# Editing a minibinder against the alkaline shock family protein YloU

The binder covers a patch of YloU, an alkaline shock family protein from Actinomycetes, where an exposed β-strand runs beside a helix. Hydrophobic side chains line the seam between them, and charged ones lie around its rim.

Target sequence: MSPTSPAEDHGVAQGSVLEGRVLEPVDVVAGAVLAVPGVAALHSGPLGGVATFLPGRRVAGVALREGGTSVHLVLETTADIRATAEAVHRAVEALGPAVAPQPVHVHVEDLAAPAPRP

Starting binder sequence: EYLVFRKPGRGITLRLPFERIPDPRRVVEQFARGGGDFELLAVSSDPALRREVERIFEAARRAA

The predicted pose of the binder on its target:
């Protein structure tokens, strides 16, 4: 919302608070991963503990640390598994170190059937 | 049961549940041919499955 995006604003007015959309770096990373064709979802890691915590919410499957960026994901069973994993790595690296600190680690944790078509 | 592949130079690790891989032979061959930069790290504790997967991987690597 505001330039400082106070935490109290995050859980306040539904809908209208979104005019102050401040994308956190973790949101940019998650969006880039999900935009790669063949990615079905983010994944919380093998023990369920991979997430970034934000005021009033969390983003599963993305960890941003000074020592690097880790993303954990599920691929669609129809995807070119190797090529899609490499494309995710490139997409996250392309965001730059200010958003996604290097090194970037991509972890494919599962496969899932694609969502039913409309 | 999992197939685990890793690309050490790029920080990519894949843990693929074997029962969810649509065509496991093709997937193993794909990773073997990918410029030789993926390693096969782990297969399940089933020695017969591991031996078969390793055989397919090695054959595809040689053919590349």
């Amino acid at each position: 919302m505001s330039p400082t995006s106070p935490a109290e604003d995050h859980g306040v007015a539904q809908g209208s608070v979104l005019e102050g959309r401040v994308l956190e770096p973790v949101d940019v990373v998650a969006g880039a991963v999900l935009a790669v064709p063949g990615v079905a979802a983010l994944h919380s890691g093998p023990l369920g503990g991979v997430a970034t915590f934000l005021p009033g919410r969390r983003v599963a499957g993305v960890a941003l640390r000074e020592g690097g960026t880790s993303v954990h994901l599920v691929l669609e069973t129809t995807a070119d598994i190797r090529a899609t994993a490499e494309a995710v790595h490139r997409a996250v690296e392309a965001l730059g170190p200010a958003v996604a600190p290097q090194p970037v680690h991509v972890h494919v944790e599962d496969l899932a059937a694609p969502a039913p078509r409309p | 049961e999992y197939l685990v592949f890793r690309k050490p130079g790029r920080g990519i690790t894949l843990r693929l549940p074997f029962e969810r891989i649509p065509d496991p032979r093709r997937v193993v061959e794909q990773f073997a041919r990918g410029g030789g930069d993926f390693e096969l790290l782990a297969v399940s504790s089933d020695p017969a499955l591991r031996r078969e997967v390793e055989r397919i991987f090695e054959a595809a690597r040689r053919a590349a």

The second strand of the 64-residue binder pairs with the target backbone at Val106 and Val108. The binder's first helix and the following loop cover target Ile81, Arg82 and Glu86. All structures and outcomes here are computed predictions, untested by experiment. Each design is made from, and compared with, the best so far, called the incumbent.

## Design 1

Changing binder leucine 14 to isoleucine and arginine 15 to valine is predicted to destabilize the complex. Both sit in the pairing strand and keep their contacts with target Val108, but valine cannot form arginine's salt bridge to target Glu109. Binder Gln30 also loses its contacts. These losses may explain the result, and the starting design remains the incumbent.

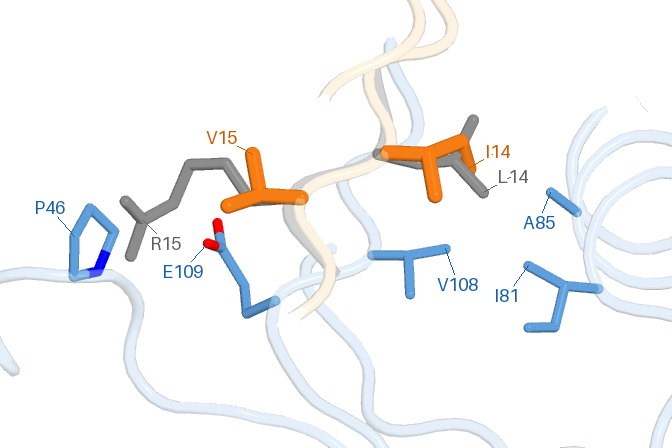
Leucine 14 to isoleucine and arginine 15 to valine, with old side chains gray, new ones orange and target residues, including Val108 and Glu109, blue. Here and below, any dashes link polar atoms that lie close in one sampled model; some don't hold up in repeat predictions, and the text doesn't count them.

## Design 2

Together, leucine 14 to alanine and glycine 36 to proline are predicted to be harmless but bring no gain. Ala14 still touches target Val108, and loop position 36 makes no lasting contact with either side chain. Gains and losses elsewhere may offset each other. Neither edit is kept.

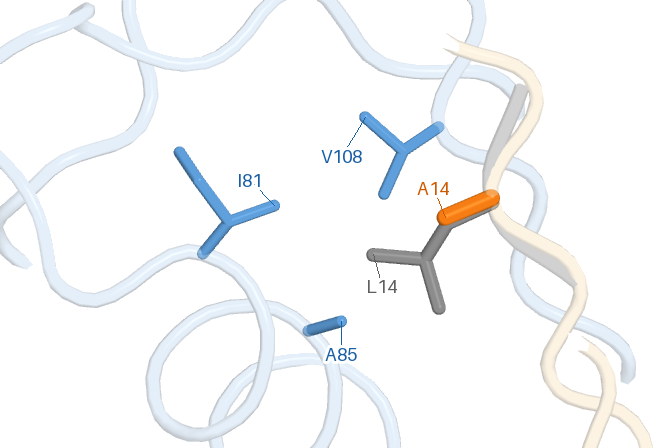
Leucine 14 to alanine, beside target Ile81, Ala85 and Val108.

## Design 3

The edit of phenylalanine 38 to tyrosine is predicted to stabilize the complex. This loop residue still rests against target Arg82 and Glu86, and its new hydroxyl donates a hydrogen bond to Glu86, the likely source of the gain. This design becomes the incumbent.

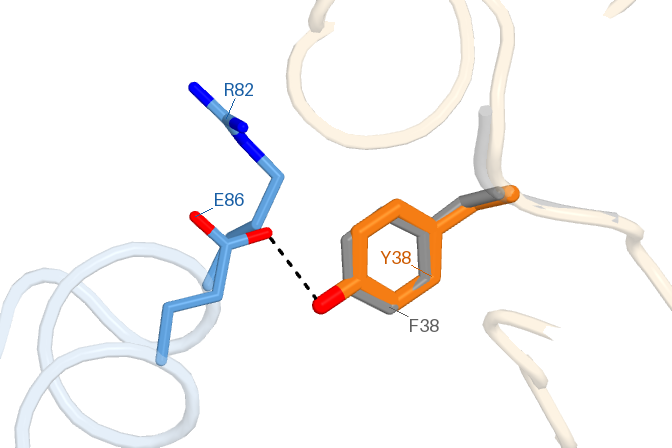
Phenylalanine 38 to tyrosine, beside target Arg82 and Glu86.

## Design 4

Combining glycine 11 to methionine with leucine 16 to serine is predicted to be very harmful. In the incumbent's pairing strand, Gly11 bonds to the backbone of target Val106, and Leu16 covers target Ile81 and Leu111. Small, polar serine probably suits those hydrophobic partners poorly, but the variant cannot be placed reliably, so the cause is uncertain. Both edits are dropped.

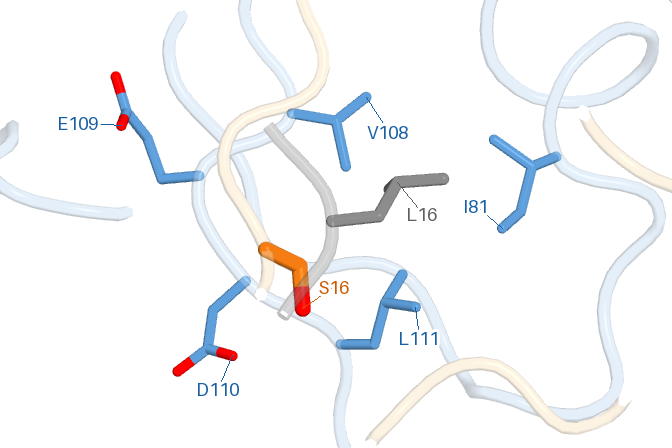
Leucine 16 to serine, near target Ile81, Val108 and Leu111.

## Design 5

Arginine 10 to leucine, with alanine 42 to valine, is predicted to be helpful. Loop residue 10 keeps its backbone hydrogen bond and packing with target His89 but gives up a salt bridge to target Glu93. Position 42, in the third strand, has no steady target contact. The contacts do not explain the gain, and both edits are carried forward.

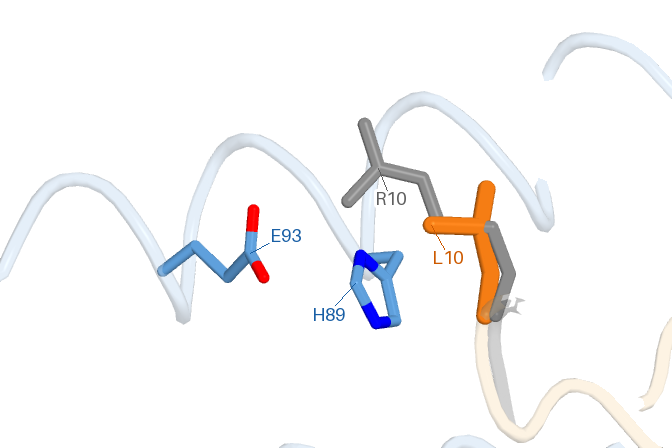
Arginine 10 to leucine, beside target His89 and Glu93.

## Design 6

Returning leucine 10 to arginine while changing proline 17 to histidine is predicted to be harmful. The salt bridge to target Glu93 reappears, but His17 only grazes target Glu109 and Asp110, whereas proline lay against Asp110 from the pairing strand. Either edit could be responsible, and the incumbent stands.

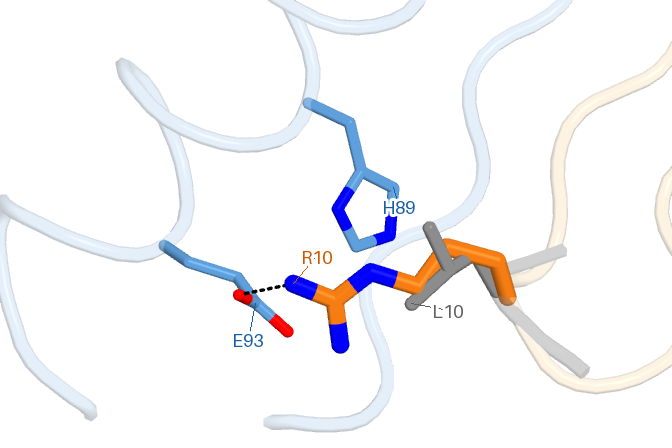
Leucine 10 to arginine, beside target His89 and Glu93.

## Design 7

On its own, glycine 11 to tryptophan is predicted to destabilize the complex greatly. The backbone bond to target Val106 survives and the indole meets target His105, but neighbouring Leu10 loses its hydrogen bond to target His89, and Ile12 loses contact with target Glu86 and His89. The bulky ring seems to shift this end of the strand off the target helix. Glycine stays.

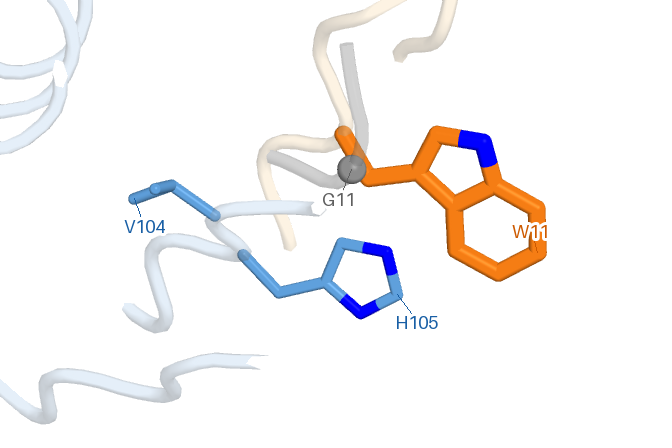
Glycine 11 to tryptophan, beside target Val104 and His105.

## Design 8

Leucine 14 to phenylalanine is predicted to be very harmful. The ring keeps leucine's contacts with target Ala85 and Val108 and adds Ile81, yet binder Pro17 and Arg20 lose their packing against target Asp110 and Leu111, respectively. An oversized side chain in the seam may pry the adjoining segment away. The edit is discarded.

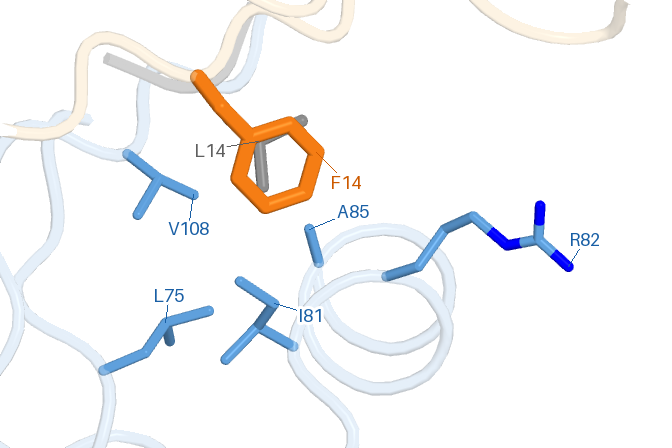
Leucine 14 to phenylalanine, among target Ile81, Ala85 and Val108.

## Design 9

Glycine 11 to isoleucine, arginine 33 to tryptophan and tyrosine 38 to arginine are jointly predicted to destabilize the complex severely. No dependable binding arrangement emerges. Helix residue Arg33 only brushes target Arg82 in the incumbent, so crowding at position 11 and removal of the Tyr38 contacts are the more plausible causes. The incumbent is unchanged.

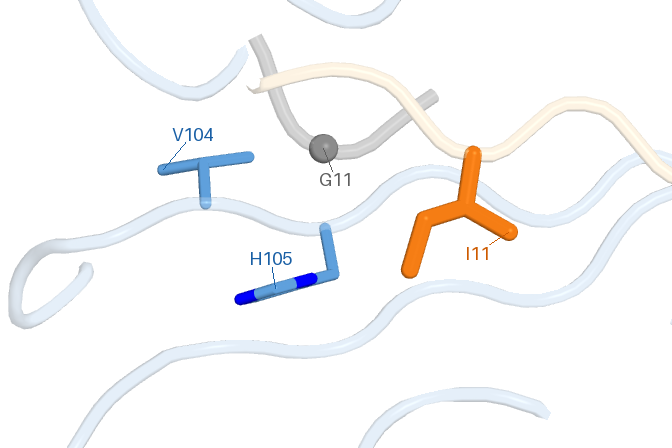
Glycine 11 to isoleucine, overlaid on the earlier design's pose beside target Val104 and His105.

## Design 10

Great harm is predicted from proline 17 to histidine with tyrosine 38 to glutamate. The variant's position on the target is uncertain. Glutamate replaces a hydrogen bond donor with a negative charge that could repel target Glu86, while histidine may forfeit proline's contact with target Asp110. Neither is retained.

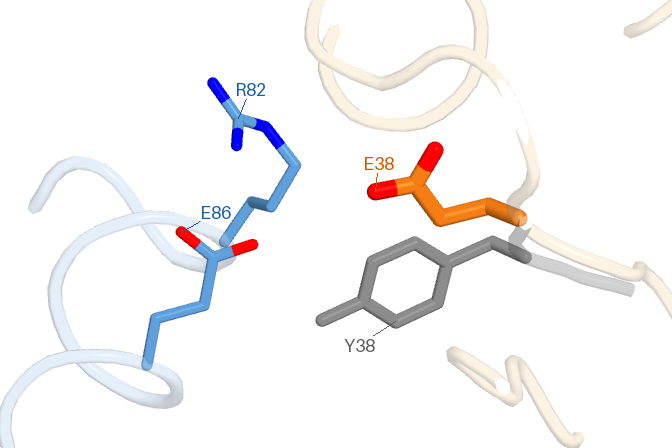
Tyrosine 38 to glutamate, near target Arg82 and Glu86.

## Design 11

Changing threonine 13 to methionine, glycine 34 to tryptophan and tyrosine 38 to arginine is predicted to be strongly destabilizing. Met13 preserves the strand pairing, and loop residue Trp34 lies against target Arg82 and hydrogen bonds to Glu86. However, Arg38 disengages, and binder Lys7, Leu10 and Leu14 lose contacts too. Tryptophan apparently cannot compensate, and the incumbent stays.

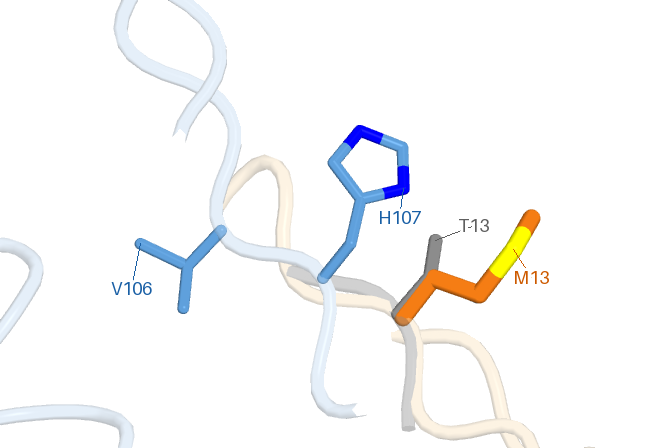
Threonine 13 to methionine, beside target Val106 and His107.

## Design 12

Phenylalanine 31 to tyrosine, with glycine 34 to aspartate, is predicted to be very harmful. Asp34 gains a salt bridge to target Arg82, but in the binder helix Tyr31 loses target Ile81 and Gln30 loses its hydrogen bond to target Asp80. A hydroxyl may be unwelcome beside hydrophobic Ile81, though its effect is not isolated. Both edits are rejected.

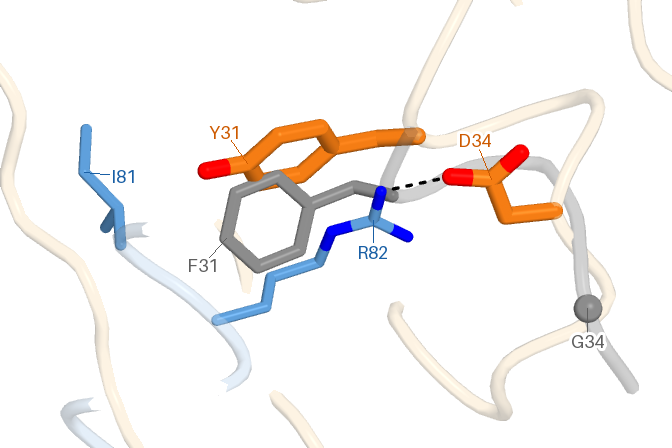
Phenylalanine 31 to tyrosine and glycine 34 to aspartate, beside target Ile81 and Arg82.

## Design 13

The edits arginine 15 to alanine and proline 22 to arginine are predicted to destabilize the complex. Ala15 keeps the backbone pairing but, like valine earlier, lacks the salt bridge to target Glu109. Arg22 still touches target Thr77, although its loop may be looser without proline. The incumbent holds.

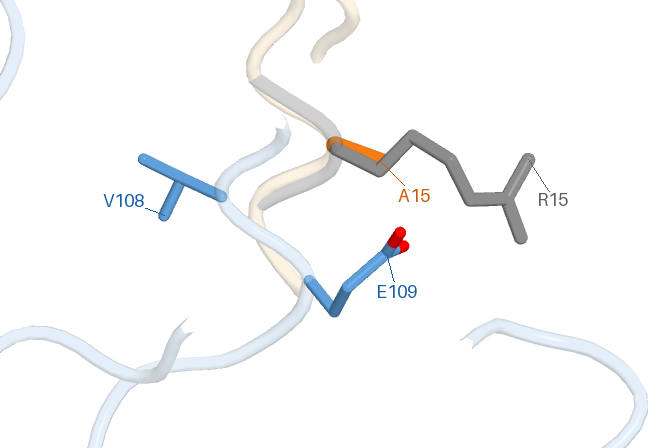
Arginine 15 to alanine, beside target Val108 and Glu109.

## Design 14

Lysine 7 to asparagine and alanine 32 to glycine are together predicted to stabilize the complex. Position 7, in the first strand, loses its salt bridge to target Glu86, and helix position 32 has no lasting target contact before or after. The contacts leave the improvement unexplained. Both edits join the incumbent.

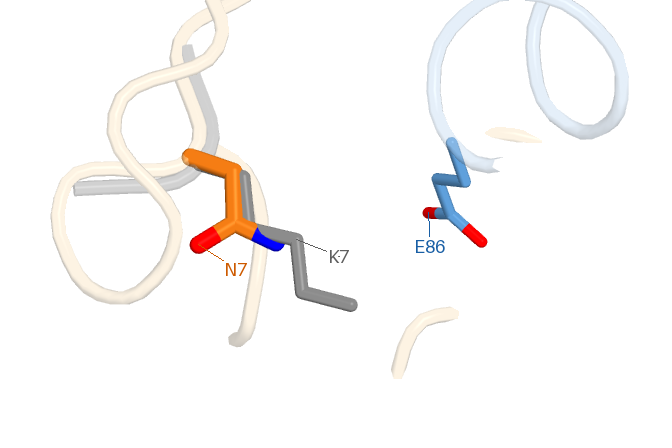
Lysine 7 to asparagine, near target Glu86.

## Design 15

The combination of leucine 10 to arginine, leucine 14 to isoleucine and glutamine 30 to glutamate is predicted to be harmful. Ile14 adds contact with target Ile81, but Glu30 trades hydrogen bonds with target Asp80 and Arg82 for a negative charge close to Asp80. Arg10 likewise approaches target Arg90. Repulsion at both sites may contribute, and none of the edits is kept.

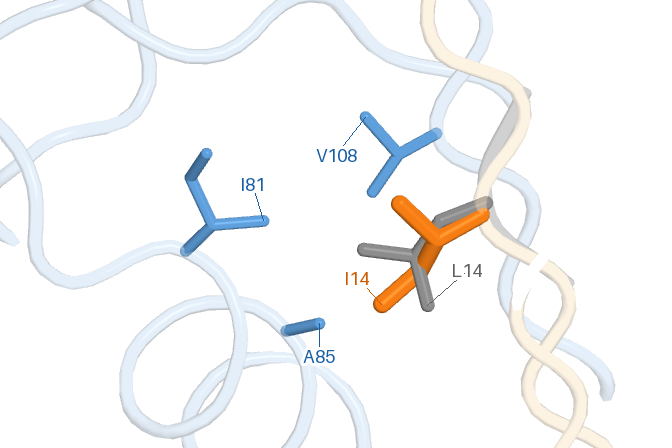
Leucine 14 to isoleucine, among target Ile81, Ala85 and Val108.

## Design 16

Glycine 34 to alanine, aspartate 37 to alanine and serine 44 to threonine are predicted to be helpful as a group. All lie in loops. The Ala34 methyl settles against target Arg82, which glycine hardly reaches, while positions 37 and 44 make no steady target contact. The added packing may help, but credit cannot be separated. All three edits are kept.

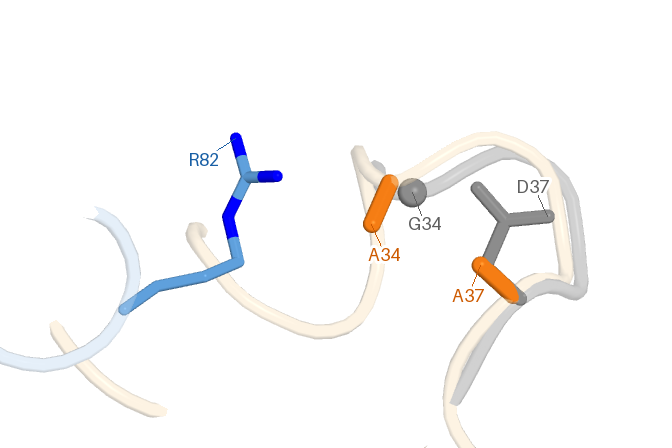
Glycine 34 to alanine and aspartate 37 to alanine, near target Arg82.

## What the target wants from a binder

Design 16 is the best overall, with a predicted complex far more favorable than the starting one and a confidently modelled interface. It carries Asn7, Leu10, Gly32, Ala34, Ala37, Tyr38, Val42 and Thr44.

Final binder sequence: EYLVFRNPGLGITLRLPFERIPDPRRVVEQFGRAGGAYELLVVTSDPALRREVERIFEAARRAA

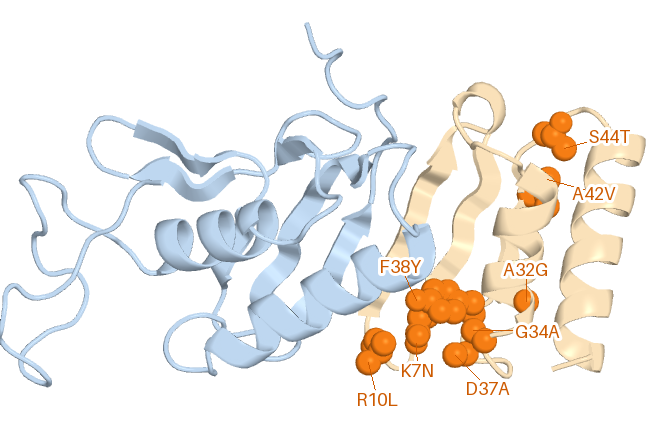
The final complex, with the target pale blue, the binder pale orange and side chains that differ from the start as orange spheres.

The predictions favor a binder strand whose residues 11, 13 and 15 pair with target Val106 and Val108, while Ile12, Leu14 and Leu16 supply moderately sized hydrophobic side chains. Glycine is preferred at 11. Combined edits also suggest keeping leucine at 10, proline at 17 and arginine at 15, opposite target Glu109.

Over the target helix, they favor tyrosine at binder position 38, which both packs and hydrogen bonds to target Glu86. Less directly, they support neutral Gln30, nonpolar Phe31 and small Ala34. They disfavor large aromatic rings at 11 and 14, even when these add contacts, and probably also a charged side chain at 38 or an acid facing target Asp80.